Interviewer: The target is the glycine betaine/carnitine transport ATP-binding protein GbuA from Breznakia sp. PF5-3.

Target sequence: MDNHIIMRVRNVSKLYGINKAEAIKLIKEGTDKETVHRKTGVTVALWDVSFEVKKGEVFVIIGLSGSGKSTIVRCLNRLNKPSSGRIFYEDSEIDKFSKKELLDYRRNKI

Starting minibinder sequence: MKKKKLLFNSEDGKVVIYVEEGRVRLNFPPNATIEQIKKSTLKAYKKMKKAKKKKMLEVRLPPEMTFSKEDIEELVKFFEENDIDYFILYIQ

Co-folded model of the target and the binder:
């Protein structure tokens, strides 16, 4: 049995808005996302998300609107770039894929 | 680092639920049946729908499970029948 890790998501955050630095400060201090949005106008769609997926594992993400599901899915297929953090396929960081590598990645796995 | 909250850890380790910032994770053991997966997932999903803050629910079926394509299709049908918005990542 091969329990090889095929995808790694490490400390991925995605924020929308202008005053991201202020929002980051507040969320690190423990301020909830809704209060951060009210104070700064910044939406924290993902904050510090980490997970791994094994080869042969069935990994299902389920989420309601506003949960961050669409945002993480778009980051996984590189339709969105994370604000911070890294995503790896096999041991290669996906944000560094060439155009050819990206087309192969999208066609074969996501 | 936010502290993970372990809601449930059965003595035989069959289903382990983790609750952390914005996520609920269901780790199923290799001997779980499709009916157990459906039941546990629906229960977690309904609880998530009632929650004040929106969360993501992760369902993890380990590589050791011997699911057929028909089993995966049954899970997809179950998600669709219950209006569950899902994304599956299954890399062989």
């Amino acid at each position: 049995m091969d329990n090889h890790i095929i995808m790694r998501v490490r400390n991925v955050s995605k924020l929308y808005g202008i005053n991201k630095a202020e929002a980051i400060k507040l969320i690190k201090e423990g301020t909830d996302k809704e209060t951060v949005h009210r104070k700064t106008g910044v939406t924290v769609a993902l904050w510090d998300v980490s997970f791994e997926v094994k080869k042969g594992e069935v990994f299902v993400i389920i989420g309601l609107s506003g949960s961050g599901k669409s945002t993480i899915v778009r980051c996984l297929n590189r339709l969105n770039k994370p604000s911070s953090g890294r995503i790896f396929y096999e041991d290669s960081e996906i944000d560094k894929f060439s155009k050819k590598e990206l087309l192969d990645y999208r066609r074969n796995k996501i | 680092m936010k502290k993970k909250k372990l809601l449930f850890n059965s003595e035989d380790g069959k289903v382990v639920i983790y609750v952390e910032e914005g996520r609920v994770r269901l780790n199923f053991p290799p001997n779980a049946t499709i009916e157990q997966i459906k039941k546990s997932t629906l229960k977690a999903y309904k609880k998530m729908k009632k929650a004040k803050k929106k969360k993501m629910l992760e369902v993890r079926l380990p590589p050791e499970m011997t699911f057929s394509k028909e089993d995966i299709e049954e899970l997809v049908k179950f998600f669709e029948e219950n209006d569950i918005d899902y994304f599956i990542l299954y890399i062989q």

Designer: Every structure here, and every gain, loss or tie, is a computational estimate rather than a measurement.

Interviewer: What happens to the binder with Glu58→Lys and Pro63→Gly?

Designer: The modelled interface deteriorates sharply. Glu58, on a binder strand, lay against the target's Phe59, and Pro63, in a loop, against its Lys54, Gly56 and Glu57. The mutant cannot be placed reliably on the target. A charge reversal and a looser loop are both plausible causes, but they cannot be separated.

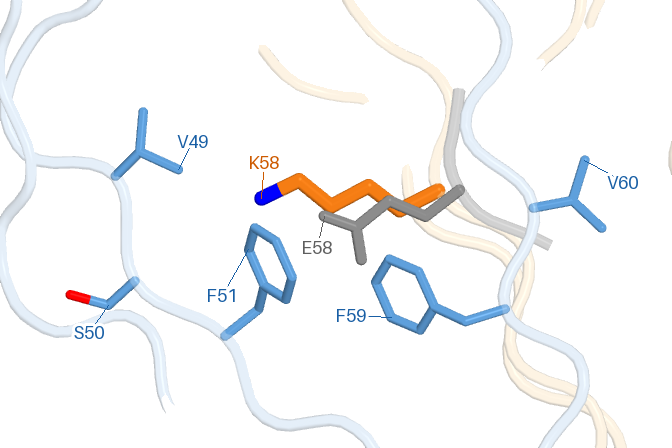
Glu58→Lys near the target's Phe51, Phe59 and Val60, with the old side chain gray, the new one orange and target residues blue. Dashes in these pictures mark polar contacts in a single prediction; the text follows the consensus of the predictions, so the two can differ.

Interviewer: What about Leu61→Ile in the starting binder?

Designer: Predicted binding is essentially unchanged. Either loop residue touches the target's Val58 and forms a backbone hydrogen bond with it, so the branching seems to matter little. The starting sequence stays.

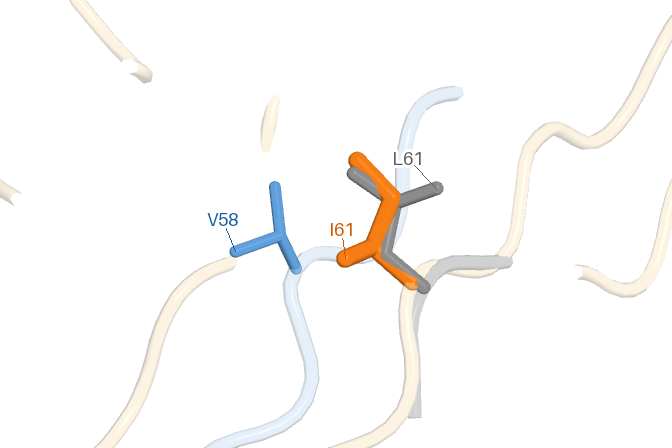
Leu61→Ile beside the target's Val58.

Interviewer: And Glu58→Phe with Phe87→Lys?

Designer: This pair is expected to enhance affinity. Where Glu58 reached only the target's Phe59, the new ring meets its Phe51, Phe59 and Ile61, a greasy patch that probably suits an aromatic better than a carboxylate. On another binder strand, Lys87 keeps the backbone bond to the target's Ile61 and the contact with Val73, and adds Lys69. Neither mutation can take sole credit, and both carry forward in the best design so far.

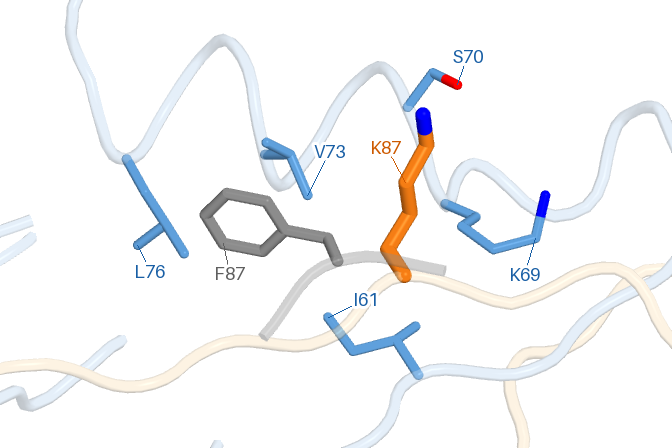
Phe87→Lys with the target's Ile61, Lys69 and Val73.

Interviewer: How does Ile91→Leu fare on that design?

Designer: It leaves the expected affinity about level. Both versions of this binder loop residue nestle against the target's Ile6, Met7 and Val53. Leucine trades the target's Tyr89 for Ile110 and bonds to the Gly56 backbone, while the binder's Gln92 loses two backbone hydrogen bonds. These shifts may cancel, and Ile91 is retained.

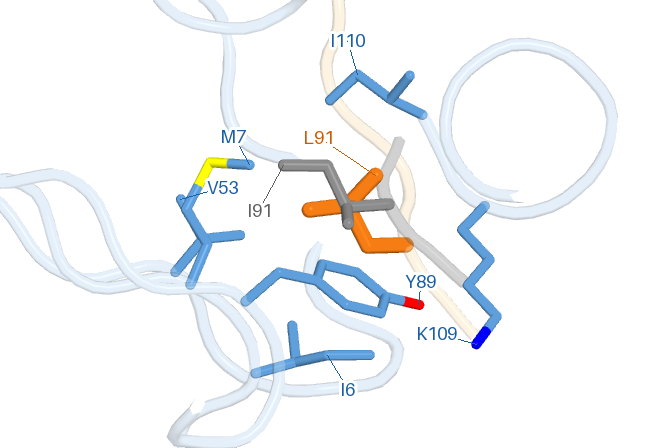
Ile91→Leu among the target's Ile6, Met7, Val53, Tyr89 and Ile110.

Interviewer: What do Tyr45→Val and Lys53→Ala do?

Designer: The mutant is expected to be a weaker binder, so it is dropped. Tyr45, on the binder's first helix, spans the target's Ile62 and Leu64, whereas valine reaches only Ile62. Binder loop position 53 merely grazes Leu64 either way. The lost ring is the likelier cause, though the pair doesn't isolate it.

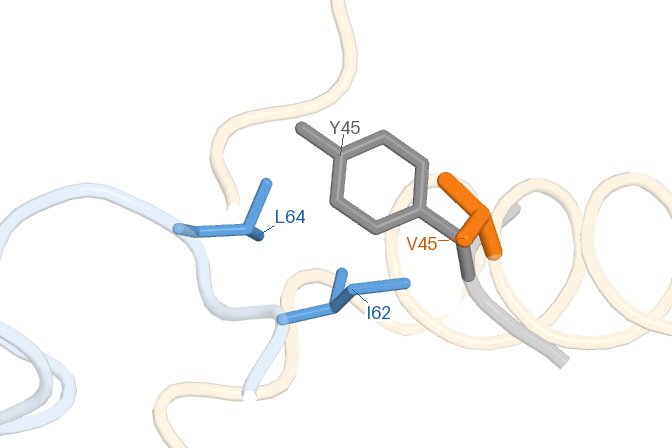
Tyr45→Val beside the target's Ile62 and Leu64.

Interviewer: Does the binder's Lys54→Tyr make a difference?

Designer: Hardly any to predicted binding. This loop lysine made hydrogen bonds with the target's Lys33 and Ser65 and lay against Gly66, while tyrosine only brushes Leu64. The binder's Met48 and Lys55 pick up contacts with that leucine, perhaps compensating. Lys54 stays.

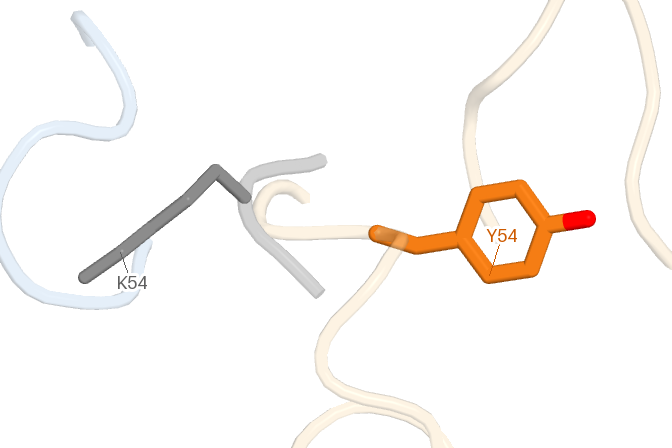
Lys54→Tyr, with the old binder laid onto the new pose and no target residue near enough to draw.

Interviewer: Take Leu57→Tyr together with Lys87→Ala.

Designer: They are predicted to diminish binding, and neither is kept. On its binder strand, Tyr57 preserves leucine's backbone bond and packing with the target's Ile62. Ala87 still bonds to the target's Ile61 and touches Lys69, but falls short of Val73. The binder's Phe79 also loses Ile62. A side chain too short at 87 or too bulky at 57 could be responsible.

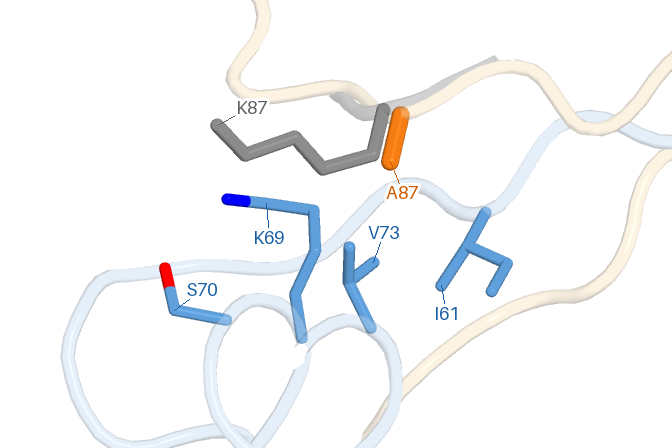
Lys87→Ala with the target's Ile61, Lys69 and Val73.

Interviewer: What comes of Leu61→Val in the binder?

Designer: The modelled interface holds steady. Valine keeps the backbone bond and packing with the target's Val58, as isoleucine did. This position appears to accept various branched hydrophobic residues, and leucine remains.

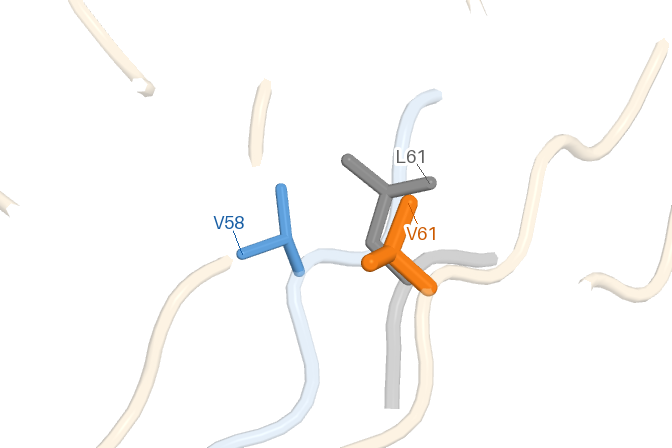
Leu61→Val beside the target's Val58.

Interviewer: And the binder's Tyr45→Gly?

Designer: That is expected to reduce affinity greatly, so tyrosine stays. Glycine has no side chain to cover the target's Ile62 and Leu64, and makes no lasting contact. It may also destabilize the binder's helix. Together with the valine mutant, this suggests that the patch needs a large side chain over it.

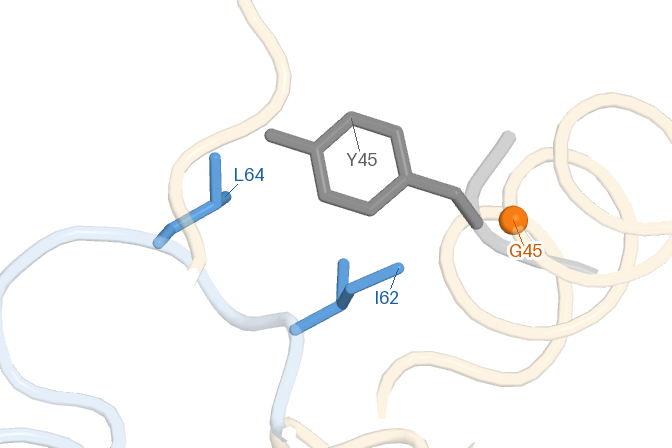
Tyr45→Gly beside the target's Ile62 and Leu64.

Interviewer: How about Lys55→Ser with Phe58→Val?

Designer: The modelled interface deteriorates, and the mutant is set aside. Binder loop position 55 only skims the target's Ile62, Gly63 and Ser67 with either residue. Val58 holds on to the target's Phe59 but gives up Phe51 and Ile61. That points to size mattering at 58 as well as hydrophobicity, although the serine may contribute.

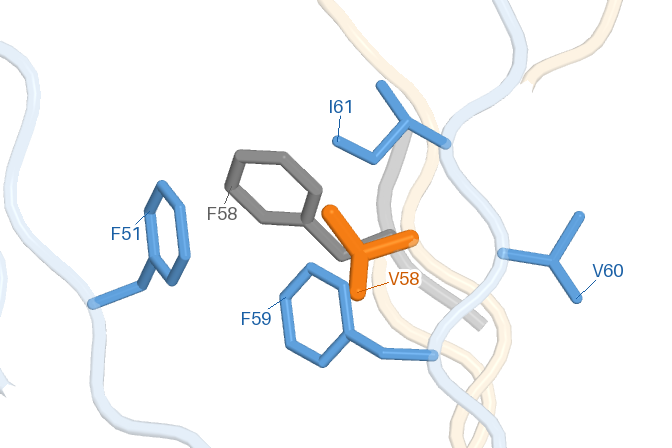
Phe58→Val facing the target's Phe51, Phe59 and Ile61.

Interviewer: What does Lys87→Arg do for the binder?

Designer: Expected affinity stays much the same. Arginine repeats lysine's backbone bond to the target's Ile61 and its contacts with Lys69 and Val73. Both have a long hydrocarbon stem, which may be what this spot uses. Lysine is kept.

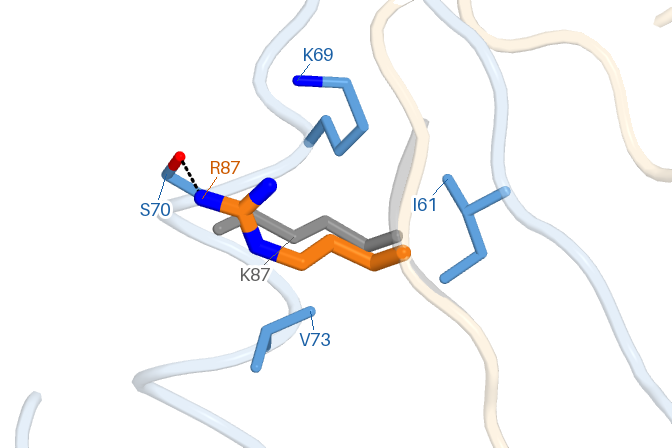
Lys87→Arg with the target's Ile61, Lys69 and Val73.

Interviewer: Consider Lys49→Glu and Val59→Ile.

Designer: Predicted binding scarcely moves. Position 49, on the binder's first helix, rests on the target's Leu64 with either charge, as one might expect beside a nonpolar partner. Ile59 keeps the binder strand's backbone bond to the target's Val60 and adds packing against Val60 and Ile62. That brings no net gain in this pair, and neither mutation is adopted.

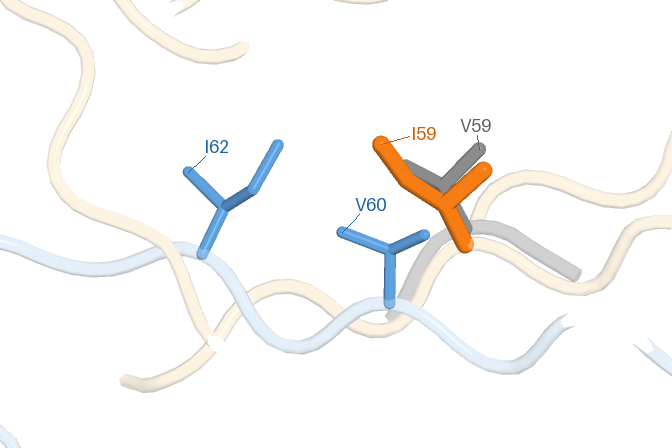
Val59→Ile beside the target's Val60 and Ile62.

Interviewer: What about Asp85→Tyr with Leu89→Val?

Designer: The predicted effect is neutral. In a binder loop, Tyr85 retains the backbone bond to the target's Gly63 but loses touch with Lys69. On the following strand, Val89 still bonds to the target's Phe59 and touches Leu76, but no longer packs against Phe59 or Ile61. Preserved backbone pairing may explain the tolerance. The best design so far is unchanged.

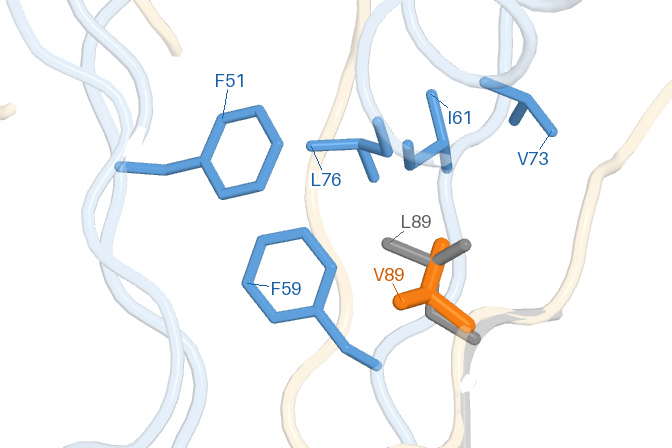
Leu89→Val near the target's Phe59, Ile61 and Leu76.

Interviewer: And Gln92→Leu, at the binder's C-terminus?

Designer: It is predicted to diminish binding, so glutamine stays. Leucine maintains the hydrogen bonds from the binder's backbone to the target's Tyr89 and Lys109, and even adds packing against Lys109. The contacts don't account for the decline.

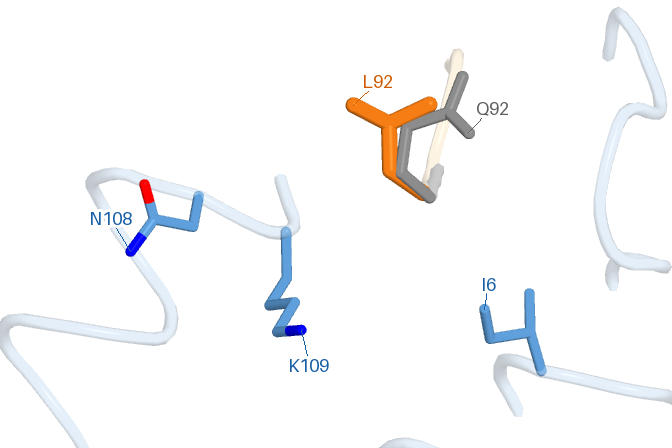
Gln92→Leu near the target's Ile6, Asn108 and Lys109.

Interviewer: How does the binder respond to Leu57→Ile?

Designer: This mutant is expected to be a stronger binder. Both residues pack against the target's Ile62 and pair with its backbone. Elsewhere, the binder's Arg23 gains contacts with the target's Asp48 and Val49, but neutral mutants show those too. Isoleucine branches close to the backbone and favors strands, so it may steady the pairing, though that is an inference. Ile57 joins the best design so far.

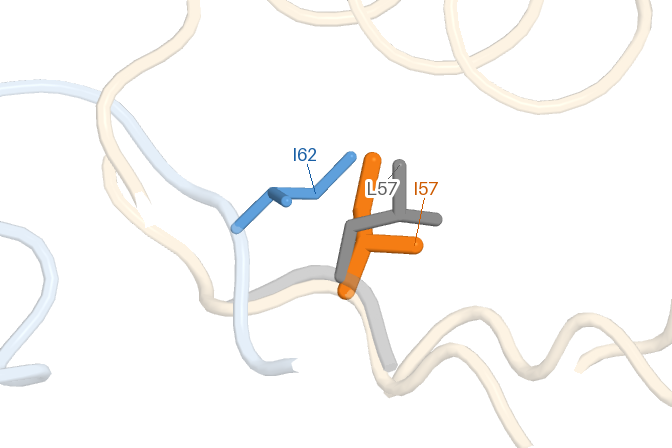
Leu57→Ile beside the target's Ile62.

Interviewer: What follows from Arg23→Ser and Lys87→Pro?

Designer: A large drop in expected affinity, and both are discarded. From its binder strand, Arg23 bonded to the backbone of the target's Trp47 and Asp48 and lay against Val49, while serine makes no consistent contact. Pro87 still shows a backbone bond to the target's Ile61 and touches Lys69 and Val73, but proline lacks an amide hydrogen and tends to distort strands. Either mutation could be behind the loss.

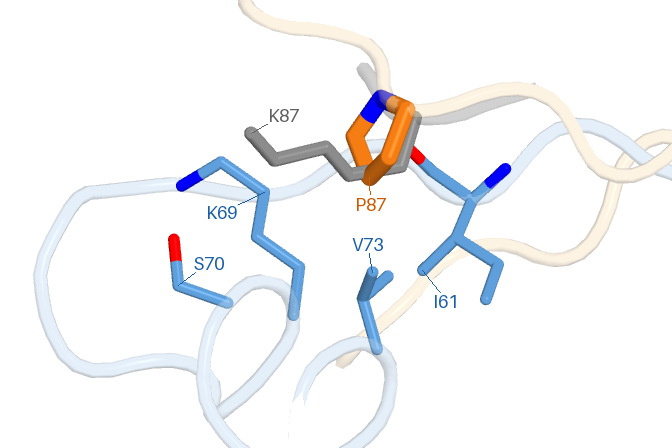
Lys87→Pro with the target's Ile61, Lys69, Ser70 and Val73.

Interviewer: And Ile91→Pro in the binder?

Designer: The modelled interface improves, and the mutation carries forward. Proline keeps isoleucine's contacts with the target's Ile6, Met7 and Val53, but loses Tyr89. The binder's Leu61 gains the target's Val60, while Pro63 loses its contacts, so the packing offers no clear explanation. Since leucine was neutral here, proline's rigidity may help by holding the terminal loop against this hydrophobic patch.

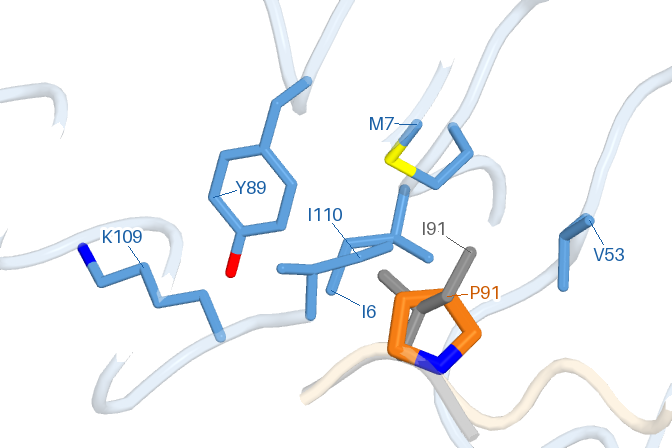
Ile91→Pro among the target's Ile6, Met7, Val53 and Tyr89.

Interviewer: Which design comes out best overall?

Designer: The one combining Leu57→Ile, Glu58→Phe, Phe87→Lys and Ile91→Pro. It is expected to be a far stronger binder than the starting design, and its interface is modelled with confidence.

Final sequence: MKKKKLLFNSEDGKVVIYVEEGRVRLNFPPNATIEQIKKSTLKAYKKMKKAKKKKMIFVRLPPEMTFSKEDIEELVKFFEENDIDYKILYPQ

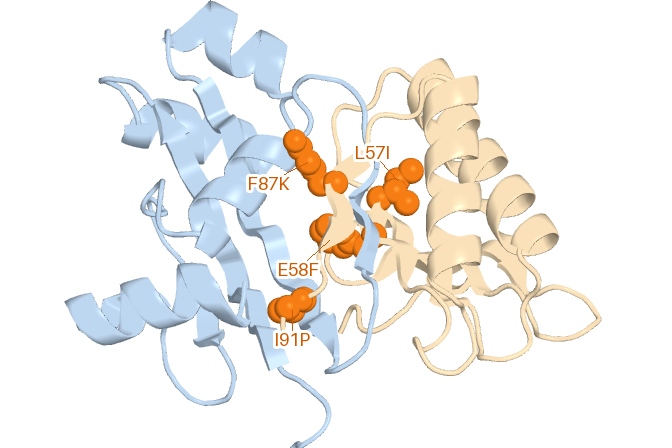
The whole final complex, with the target pale blue, the binder pale orange and side chains that differ from the start as orange spheres.

Interviewer: So what does this target want from a binder?

Designer: The predictions favor backbone pairing along the target's stretch from Val58 to Gly63, with binder positions 57, 59 and 61 on one side and 85, 87 and 89 on the other. Around that framework, they favor isoleucine at binder position 57 against the target's Ile62, a large aromatic at 58 over Phe51, Phe59 and Ile61, and tyrosine at 45 covering Ile62 and Leu64. Binder position 87 does well with a long lysine or arginine reaching Val73, and 91 with proline against Ile6, Met7 and Val53. Arginine at 23 and glutamine at 92 look worth keeping, while binder positions 49, 54, 59, 61, 85 and 89 tolerate the substitutions tried.

The predictions argue most directly against glycine at binder position 45 and leucine at 92. With less certainty, because the mutations came in pairs, they also discourage valine at 45 or 58, lysine at 58, tyrosine at 57, glycine at 63, serine at 23, and alanine or proline at 87.